# Side-chain replacements in an antibody Fv against a bacterial nucleotidyltransferase domain

The target is a bacterial polymerase beta nucleotidyltransferase domain-containing protein: MRALKRETILEEVKRIVLSYLQDIDATVYLFGSWARGRERATSDIDVAVAYSVPLPKGTLSRIRMALEESNIPYRVEVVDLTHSDEVFRQKVKQEGIIWKG

The starting Fv, with VH and VL each numbered sequentially: VH: QVQLVQSGAEVKKPGASVKVSCKASGYTFLRGAIHWVRQAPGQGLEWMGTIIVLLGTANYAQKFQGRVSMTRDTSTSTVYMELSSLRYEDTAVYYCARQLKSEERDPSGMRAYYLAYWGQGTLVTVSS VL: QSVLTQPASVSGSPGQSITISCTGTSSGDVDMNGVSWYQQHPGKAPKLMIYEVTKRASGVSSRFSGSKSGNTASLTISGLQAEDEADYYCFSQASLHVWVFGGGTKLTVL

The two are predicted to dock like this:
């Protein structure tokens, strides 16, 4: 069956996401089932990005394209946490794993 | 029409380096990875590594780590494979191949990768 | 030596069916659900025949089929013809960043 290790996959997702956020004041979370260690077969890897100053134009789109073209075989969803509702934002902050502060 | 056109045959001495080019056309160059595969005379196919064109990042088979470099030039839609410290056993035909990935995910949520398009091959001969 | 093991050779007569196996290591690191098969005639580049274990590439005869049982993928060629004489390789992902070919199988048509 599939032999790719959870930690190796998450490390690569993190590396790709953070490479586009160098020198940018943003907070990055892993959240959802992969953060809780409860991922199922078709579970997406969920990543949230929060920022107080607007990101350079197209930053999130470039991250999404890089993940799509990578060797990561699972779907990765990148969520704009700053433009999410407050209830969801608090849930991510409470349940998520911080990848970048 | 997808095409991968490789540079011509090379003859090199032991200890030298060789750089093989692979020019892509007929698709969006930034979409998809390129693999390098070699085949010594009378031998099987040997995977050398891959470059993710969009990212410019490469990963190599352990056997070649430290001797191989894979790069790309987006302005010419060309990838390169450079093999240094050549030995007689590096005599082979070197292929580039374009990776495609499955449109649908399997029941485990994963995609499969396969080599749909191949260059014509480049013979590199290492001879004194 | 490869983490994908193929027989070195197989043979058959015209009109027969033959099967070429490709077995992953017992550790289960290789993606056996993502196996693809390549045909190579002497002096030519490899040609994709089967991908995702069972799917035929465009233009490939329906005489070629693929299957998997447990940790073994199989390429079956029915109605064997002289032009099927070639080397055959299986291929898949061994880890996040590493791919591997099987050792190859020479098919001889007698």
């Amino acid at each position: 069956m599939r032999a790719l290790k959870r930690e190796t996959i998450l490390e690569e997702v993190k590396r790709i996401v953070l490479s586009y956020l160098q020198d940018i004041d943003a907070t990055v979370y892993l959240f959802g089932s992969w953060a809780r260690g409860r991922e199922r077969a078709t579970s997406d890897i969920d990543v949230a990005v929060a920022y107080s100053v607007p990101l350079p134009k197209g930053t999130l789109s470039r991250i999404r394209m890089a993940l799509e073209e990578s060797n990561i075989p699972y779907r990765v969803e990148v969520v704009d946490l700053t433009h999410s509702d407050e209830v969801f934002r608090q849930k991510v902050k409470q349940e998520g794993i911080i990848w970048k502060g | 029409q997808v095409q991968l056109v490789q540079s011509g045959a090379e003859v090199k001495k032991p200890g030298a380096s060789v750089k093989v080019s692979c020019k892509a056309s007929g698709y969006t160059f930034l979409r998809g990875a390129i693999h390098w595969v070699r085949q010594a005379p009378g031998q099987g196919l040997e995977w050398m590594g891959t470059i993710i064109v969009l990212l410019g990042t490469a990963n190599y088979a352990q056997k070649f780590q430290g001797r191989v470099s894979m790069t790309r030039d987006t302005s010419t839609s060309t990838v390169y494979m450079e093999l240094s410290s050549l030995r007689y056993e590096d005599t082979a035909v070197y292929y580039c191949a374009r990776q495609l990935k499955s449109e649908e995910r399997d029941p485990s949520g994963m995609r499969a990768y396969y080599l749909a398009y191949w260059g014509q091959g480049t013979l590199v001969t290492v001879s004194s | 030596q490869s983490v994908l093991t193929q027989p070195a050779s197989v043979s058959g007569s015209p009109g027969q069916s033959i099967t070429i196996s490709c077995t992953g290591t017992s550790s289960g690191d290789v993606d056996m659900n993502g196996v693809s098969w390549y045909q190579q005639h002497p002096g030519k580049a490899p040609k994709l025949m089967i991908y995702e274990v069972t799917k035929r590439a465009s233009g490939v005869s329906s005489r070629f089929s693929g299957s998997k049982s447990g940790n073994t993928a199989s390429l079956t060629i029915s109605g064997l013809q002289a032009e099927d004489e070639a080397d055959y390789y299986c291929f898949s992902q061994a880890s996040l960043h590493v791919w591997v070919f099987g050792g190859g199988t020479k098919l001889t048509v007698l």

Every structure and binding change here is a computed prediction, and none has been measured.

1. Which way does affinity move with VH serine 108 to valine and VL glycine 28 to serine? Nowhere, by prediction. VH Ser108 only brushes the target's Met1, Arg2, Ala41 and Tyr74, and valine is just as loosely placed beside Thr42 and Tyr74. VL Gly28 grazes the target's Met1 and Ala3, while serine finds no lasting partner. Little is given up or gained, and the starting design remains the template, the best design so far, on which the next trial is built.

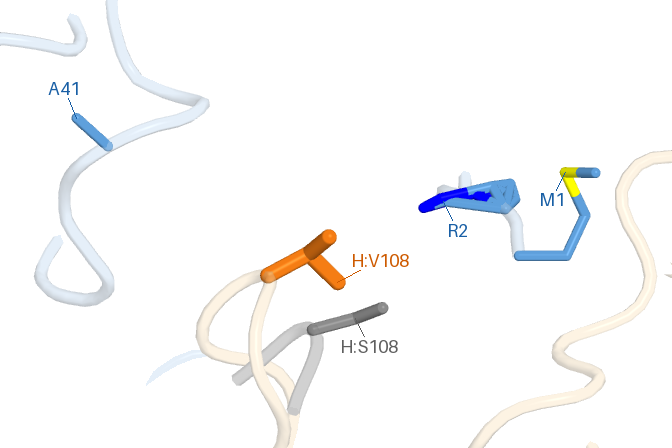
VH serine 108 to valine, with the old side chain in gray, the new one in orange and the target's Met1, Arg2 and Ala41 in blue. These views use one predicted model apiece and draw its polar contacts as dashes; only those that persist from model to model count as bonds in the text.

2. Do VH arginine 111 to tyrosine and VL glycine 28 to aspartate undermine what the template does well? No, they build on it, and predicted binding improves. VH position 111 gives up a salt bridge to the target's Glu68 but keeps its backbone hydrogen bond to Pro73, and the new ring lies against Pro73, Tyr74 and Arg75. A broad aromatic face plausibly suits that surface. Nearby, VH Arg105 shifts to bond with the target's Thr42 backbone and Asp44. VL Asp28 makes only light contact, though it brings negative charge near the target's Arg2. Either replacement could be responsible, and both enter the template.

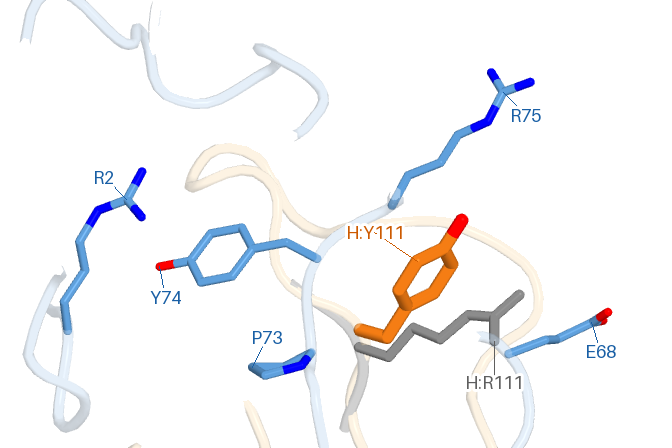
VH arginine 111 to tyrosine, with the target's Arg2, Glu68, Pro73, Tyr74 and Arg75.

3. Should VH arginine 31 to histidine and VL glutamine 93 to leucine go into an affinity-maturation round? They are optional, since predicted binding seems unaffected. VH His31 still rests on the target's Glu69 but lacks arginine's salt bridge. VL Gln93 was only skimming the target's Asn71, whereas leucine settles against Leu4. A lost charge pair and a new hydrophobic contact may cancel, or neither may matter much. The template stays as it is.

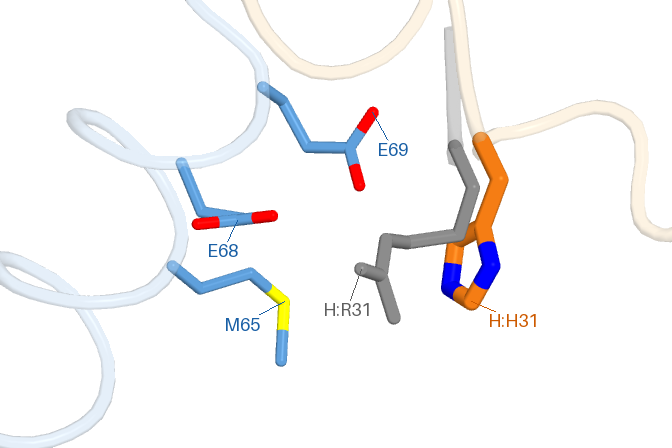
VH arginine 31 to histidine, with the target's Met65, Glu68 and Glu69.

4. Do VH arginine 105 to lysine and VH serine 108 to threonine weaken binding? No, modelled binding looks much the same. VH Arg105 pairs with the target's Asp44, hydrogen-bonds to the Thr42 backbone and lies against Arg75, uncomfortably near a like charge. Lysine keeps only the Asp44 salt bridge, so the other contacts seem dispensable, or their loss is offset by less repulsion. VH Thr108 stays peripheral, as serine was. Neither is carried forward.

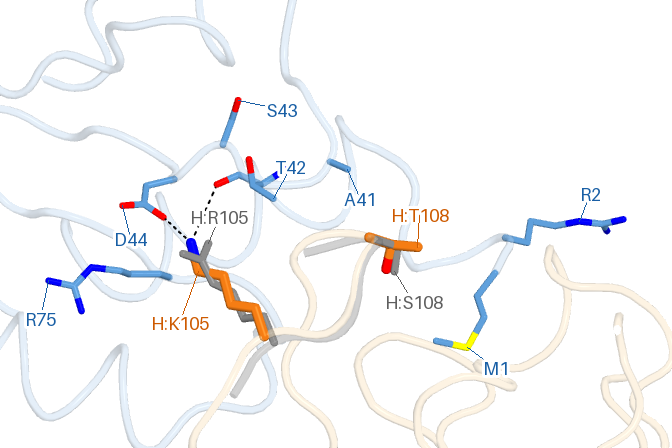
VH arginine 105 to lysine and serine 108 to threonine, with the target's Met1, Arg2, Ala41, Thr42, Ser43, Asp44 and Arg75.

5. Can you tell how binding shifts, if at all, with VH tyrosine 111 back to arginine and VL serine 27 to proline? It shows no real shift in the prediction. Arginine trades the ring's packing for the old salt bridge to the target's Glu68, with the backbone bond to Pro73 intact, and VH Arg105 lets go of Thr42 and Asp44. VL Pro27 sits more loosely on the target's Met1 than serine did. This cautions against crediting tyrosine alone for trial 2, since VL Asp28 is still present here. The template keeps its tyrosine and serine.

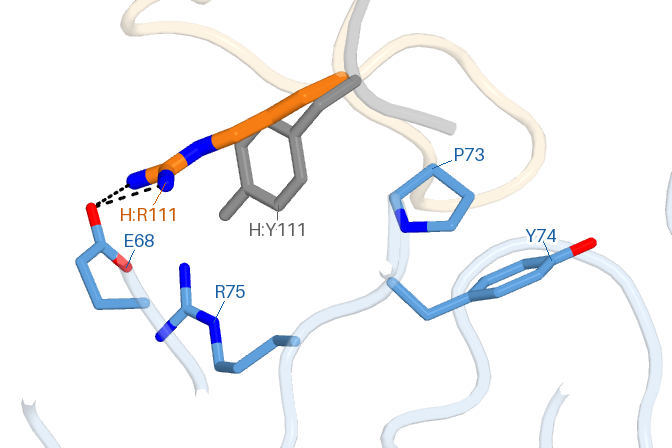
VH tyrosine 111 to arginine, with the target's Glu68, Pro73, Tyr74 and Arg75.

6. In which direction do VH leucine 54 to glutamate and VH serine 108 to threonine move affinity? Neither up nor down, as computed. VH Leu54 lies on a target helix, across Met65, Ala66 and Glu69. Glutamate loses Ala66 but holds the others, presumably through its hydrocarbon stem. That an acid is tolerated beside Glu69 suggests its charged tip can reach solvent. VH Thr108 again contributes little contact, and the template is unchanged.

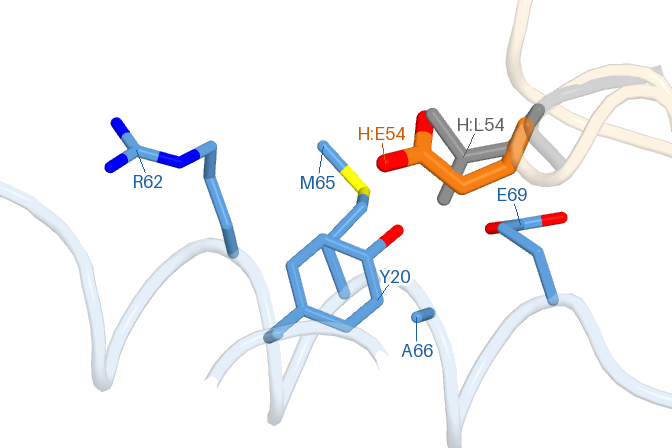
VH leucine 54 to glutamate, with the target's Tyr20, Arg62, Met65, Ala66 and Glu69.

7. Is the template's hold undermined by VL alanine 94 to threonine and VL leucine 96 to glutamine? Yes, predicted binding falls. VL Leu96 nestles among the target's Leu4, Glu12, Asn71 and Ile72, and glutamine retains only Glu12. VL His97 also loses its hydrogen bond to Asn71. Position 94 merely grazes the target's Ala3 with either side chain, so the likelier cause is a polar amide in a partly hydrophobic niche, although the pair is not separated. Both are dropped.

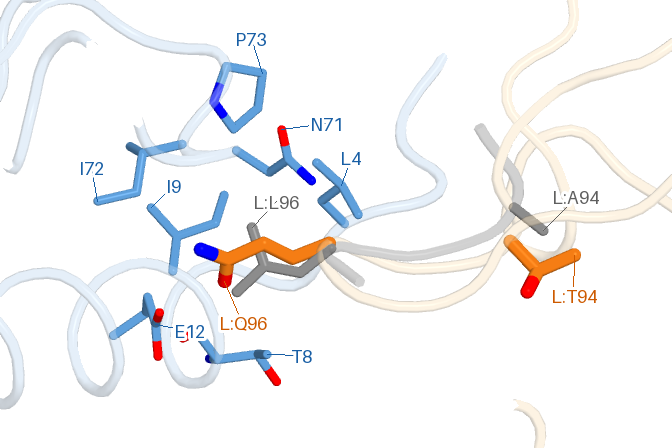
VL leucine 96 to glutamine and alanine 94 to threonine, with the target's Leu4, Thr8, Ile9, Glu12, Asn71, Ile72 and Pro73.

8. Do VH asparagine 59 to serine and VL serine 95 to leucine belong in a maturation round? They can be left out, as binding is expected to stay level. VH Ser59 loses asparagine's faint contact with the target's Asn71, and VL Leu95, despite its bulk, engages Leu4 no more than serine did. The target's Asn71 slips away from VL Leu96 and His97 and hydrogen-bonds to VH Gln99, so it appears able to change partners at little cost. The template stands.

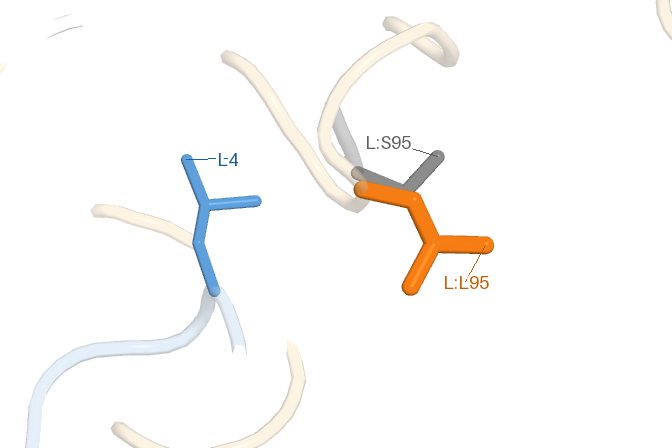
VL serine 95 to leucine, with the target's Leu4.

9. Is binding weakened by VH leucine 55 to tyrosine and VL serine 95 to valine? Yes, it is predicted to be. VH Leu55 fits against the target's Ile16, Tyr20 and Ala66, a hydrophobic patch spanning neighboring helices. Tyrosine reaches only Ala66, and VH Ile52 comes away from the target's Ser70. VL Val95 remains marginal, beside the target's Ala3. Since position 95 has just tolerated leucine, a ring too large for the patch is the more plausible explanation. Neither replacement is kept.

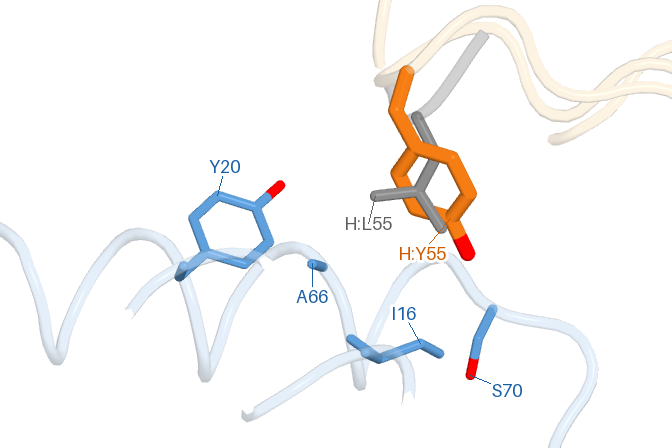
VH leucine 55 to tyrosine, with the target's Ile16, Tyr20, Ala66 and Ser70.

10. How does binding shift, if at all, with VH tyrosine 113 to leucine and VL asparagine 33 to aspartate? It holds steady in the model. VH Tyr113 hydrogen-bonds to the target's backbone at Ser70 and Ile72 and leans on Asn71 and Pro73. Leucine has no hydroxyl and keeps only the Asn71 contact, but VH Lys101 takes over those backbone bonds. Meanwhile VL position 33 goes from brushing the target's Met1 to a salt bridge with Arg2. Compensation may explain the tie, and the template is retained.

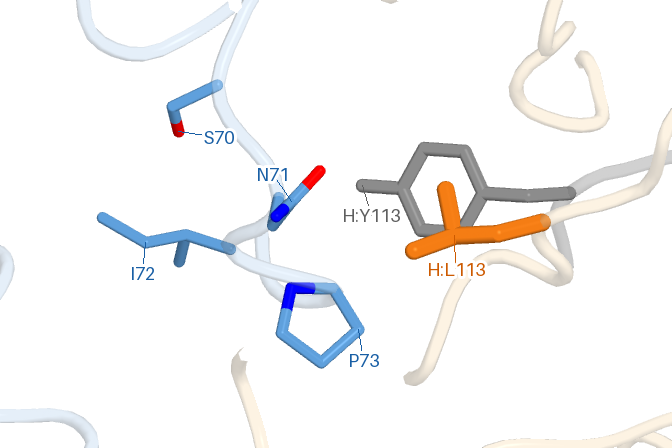
VH tyrosine 113 to leucine, with the target's Ser70, Asn71, Ile72 and Pro73.

11. Where does affinity go with VH leucine 55 to isoleucine and VH arginine 105 to tyrosine? Downward, the prediction says. Isoleucine branches closer to the backbone than leucine, and here it leaves the target's Ile16 and Ala66 and only skims Tyr20. VH Tyr105 loses arginine's hold on the target's Thr42, Asp44 and Arg75 and gains nothing stable. Either loss could matter, but the Asp44 salt bridge also vanished in trial 5 without evident harm, which casts more suspicion on position 55. The template keeps both old residues.

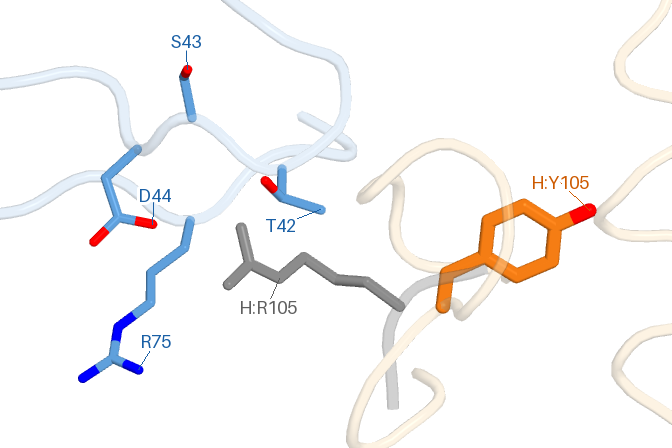
VH arginine 105 to tyrosine, with the target's Thr42, Ser43, Asp44 and Arg75.

12. Do VH methionine 110 to leucine and VL asparagine 33 to tyrosine undercut the template? Yes, computed binding is weaker. Like methionine, VH Leu110 sits on the target's Pro73 and Tyr74, and it even adds Met1. VL Tyr33 gives up only a glancing contact with Met1. These contacts do not explain the decline, and the pair is set aside.

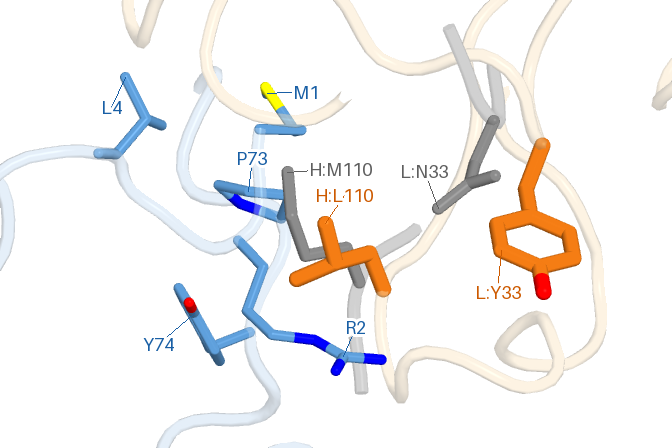
VH methionine 110 to leucine and VL asparagine 33 to tyrosine, with the target's Met1, Arg2, Leu4, Pro73 and Tyr74.

13. Should a maturation round include VH leucine 30 to tyrosine and VH leucine 54 to methionine? It need not, for predicted binding is about equal. VH Leu30 hardly meets the target's Glu69, while the longer tyrosine reaches Met65. VH Met54 covers the target's Met65, Ala66 and Glu69 just as leucine does. Together with trial 6, this suggests that position 54 is permissive and that extra contact at this edge brings little. The template does not change.

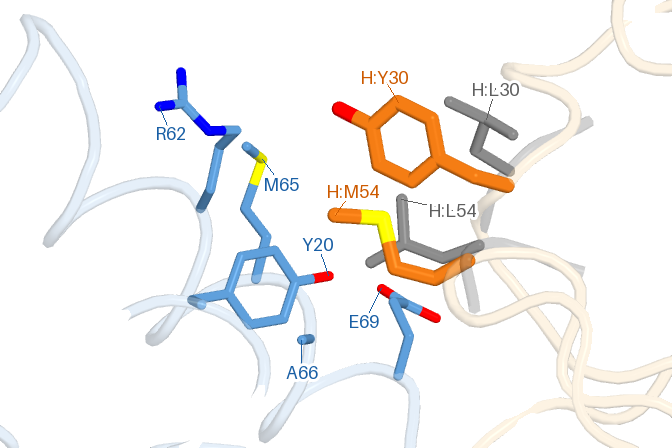
VH leucine 54 to methionine and leucine 30 to tyrosine, with the target's Tyr20, Arg62, Met65, Ala66 and Glu69.

14. Do VH isoleucine 52 to valine and VL glutamine 93 to arginine weaken binding? No, they strengthen predicted binding by a large margin. The smaller VH Val52 keeps the target's Ser70 and releases Asn71. Where glutamine only skimmed Asn71, VL Arg93 lays its long side chain against the target's Leu4 and Pro73 and hydrogen-bonds to the Asn71 backbone. VH Met110 also regains Leu4, though VH Tyr113 and VL Leu96 ease away from Asn71. Leucine at position 93 reached Leu4 without a net gain in trial 3, so arginine's combination of reach and hydrogen bonding may be what counts. Both replacements join the template.

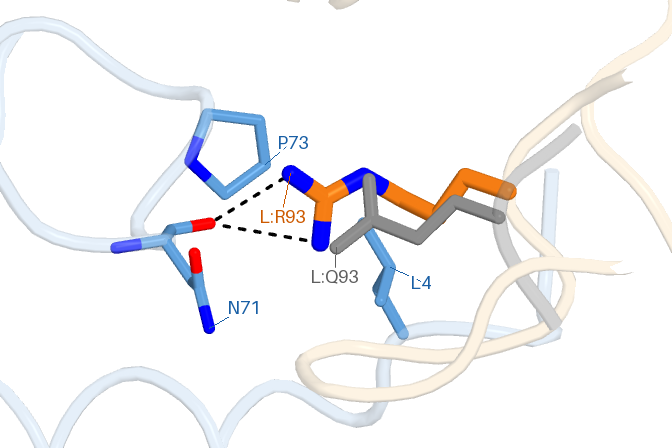
VL glutamine 93 to arginine, with the target's Leu4, Asn71 and Pro73.

15. What shift in binding, if any, comes with VH tyrosine 111 to arginine and VL arginine 93 back to glutamine? A steep drop is predicted. VH Arg111 again exchanges ring packing for the salt bridge to the target's Glu68. VL Gln93 loses Pro73 and the Asn71 backbone bond, and is left hovering near Leu4 and Asn71. The same replacement at VH 111 was tolerated in trial 5, and VH Val52 is still present, so the evidence points toward VL Arg93, though it is never changed alone. The template keeps Tyr111 and Arg93.

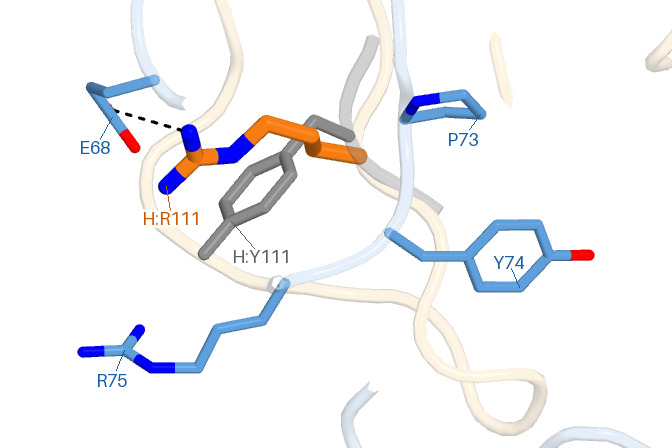
VH tyrosine 111 to arginine, with the target's Glu68, Pro73, Tyr74 and Arg75.

16. Which way is affinity moved by VL arginine 93 to valine and VL histidine 97 to tyrosine? Down, according to the model. Short, nonpolar valine makes none of arginine's contacts. VL His97 rests on the target's Glu12 and hydrogen-bonds to Asn71, whereas tyrosine bonds to Glu12 and spreads over Asn71 and Ile72. VH Val52 and Leu55 also slip from the target's Ser70 and Ile16, respectively. The broader contact at position 97 apparently cannot make up for losing VL Arg93, and neither replacement is adopted.

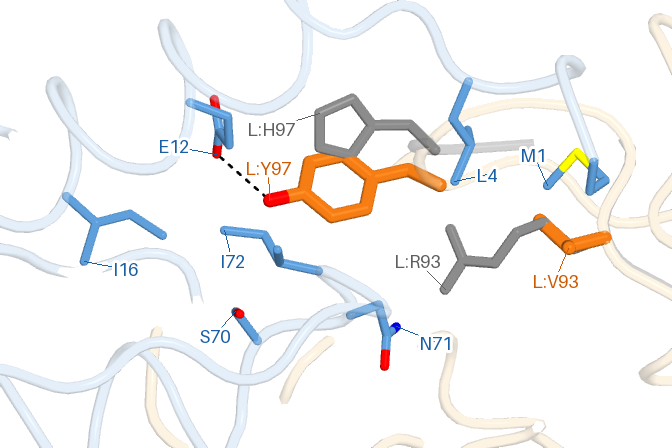
VL histidine 97 to tyrosine and arginine 93 to valine, with the target's Met1, Leu4, Glu12, Ile16, Ser70, Asn71 and Ile72.

17. Do VH leucine 30 to serine and VH glycine 109 to arginine undermine the template? No, they keep pace with it in predicted binding. VH position 30 just grazes the target's Glu69 either way. VH Gly109 lies loosely near the target's Ala41, Thr42, Pro73 and Tyr74, and arginine only brushes Ala41, forming no salt bridge with Asp44. An added charge without a partner seems to earn nothing, and the template stays.

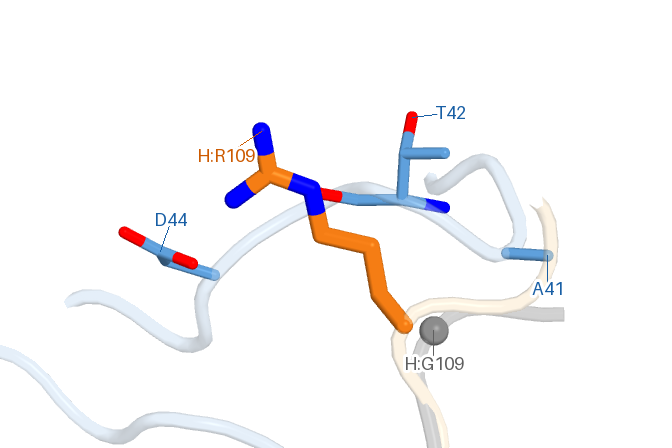
VH glycine 109 to arginine, with the target's Ala41, Thr42 and Asp44.

The best design overall is the template from trial 14, with a confidently modelled interface and far better predicted binding than the start. It carries VH isoleucine 52 to valine, VH arginine 111 to tyrosine, VL glycine 28 to aspartate and VL glutamine 93 to arginine.

Its sequence is: VH: QVQLVQSGAEVKKPGASVKVSCKASGYTFLRGAIHWVRQAPGQGLEWMGTIVVLLGTANYAQKFQGRVSMTRDTSTSTVYMELSSLRYEDTAVYYCARQLKSEERDPSGMYAYYLAYWGQGTLVTVSS VL: QSVLTQPASVSGSPGQSITISCTGTSSDDVDMNGVSWYQQHPGKAPKLMIYEVTKRASGVSSRFSGSKSGNTASLTISGLQAEDEADYYCFSRASLHVWVFGGGTKLTVL

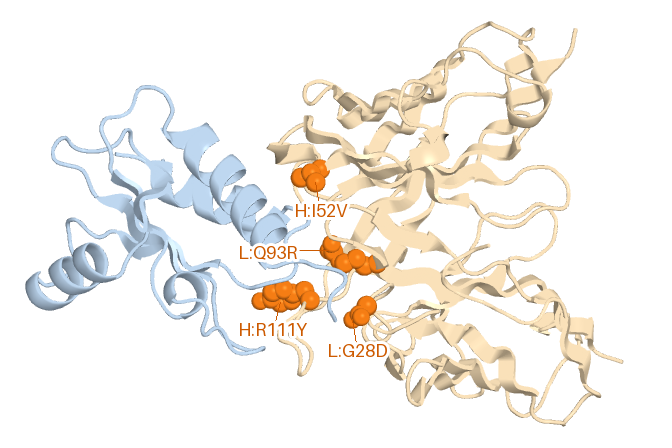
The whole final complex, with the target in pale blue, the binder in pale orange and the side chains that differ from the start as orange spheres.

What, then, does this target want? Above all, the predictions favor a close fit to its Asn71 to Arg75 loop and the adjacent Leu4. Arginine at VL 93 has the strongest support, apparently because it can both cover nonpolar surface and bond to exposed backbone. VH Met110, Tyr111 and Tyr113 line the same loop, although the tyrosines can be exchanged in some settings. The predictions also favor leucine at VH 55 for the target's Ile16 and Tyr20, and leucine at VL 96, which ends up against Thr8 and Glu12.

Around these, the best design matches the target's charges. VH Arg31, Lys101 and Arg105 meet Glu69, Glu68 and Asp44, respectively, and VL Asp28 meets Arg2, though no salt bridge is shown to be essential. VH positions 30, 54, 108 and 109 seem tolerant but offer little gain.

The predictions, all drawn from paired replacements, argue against glutamine or valine in place of VL Arg93, a ring or early branching at VH 55, a polar amide at VL 96, and VH Leu110 combined with VL Tyr33.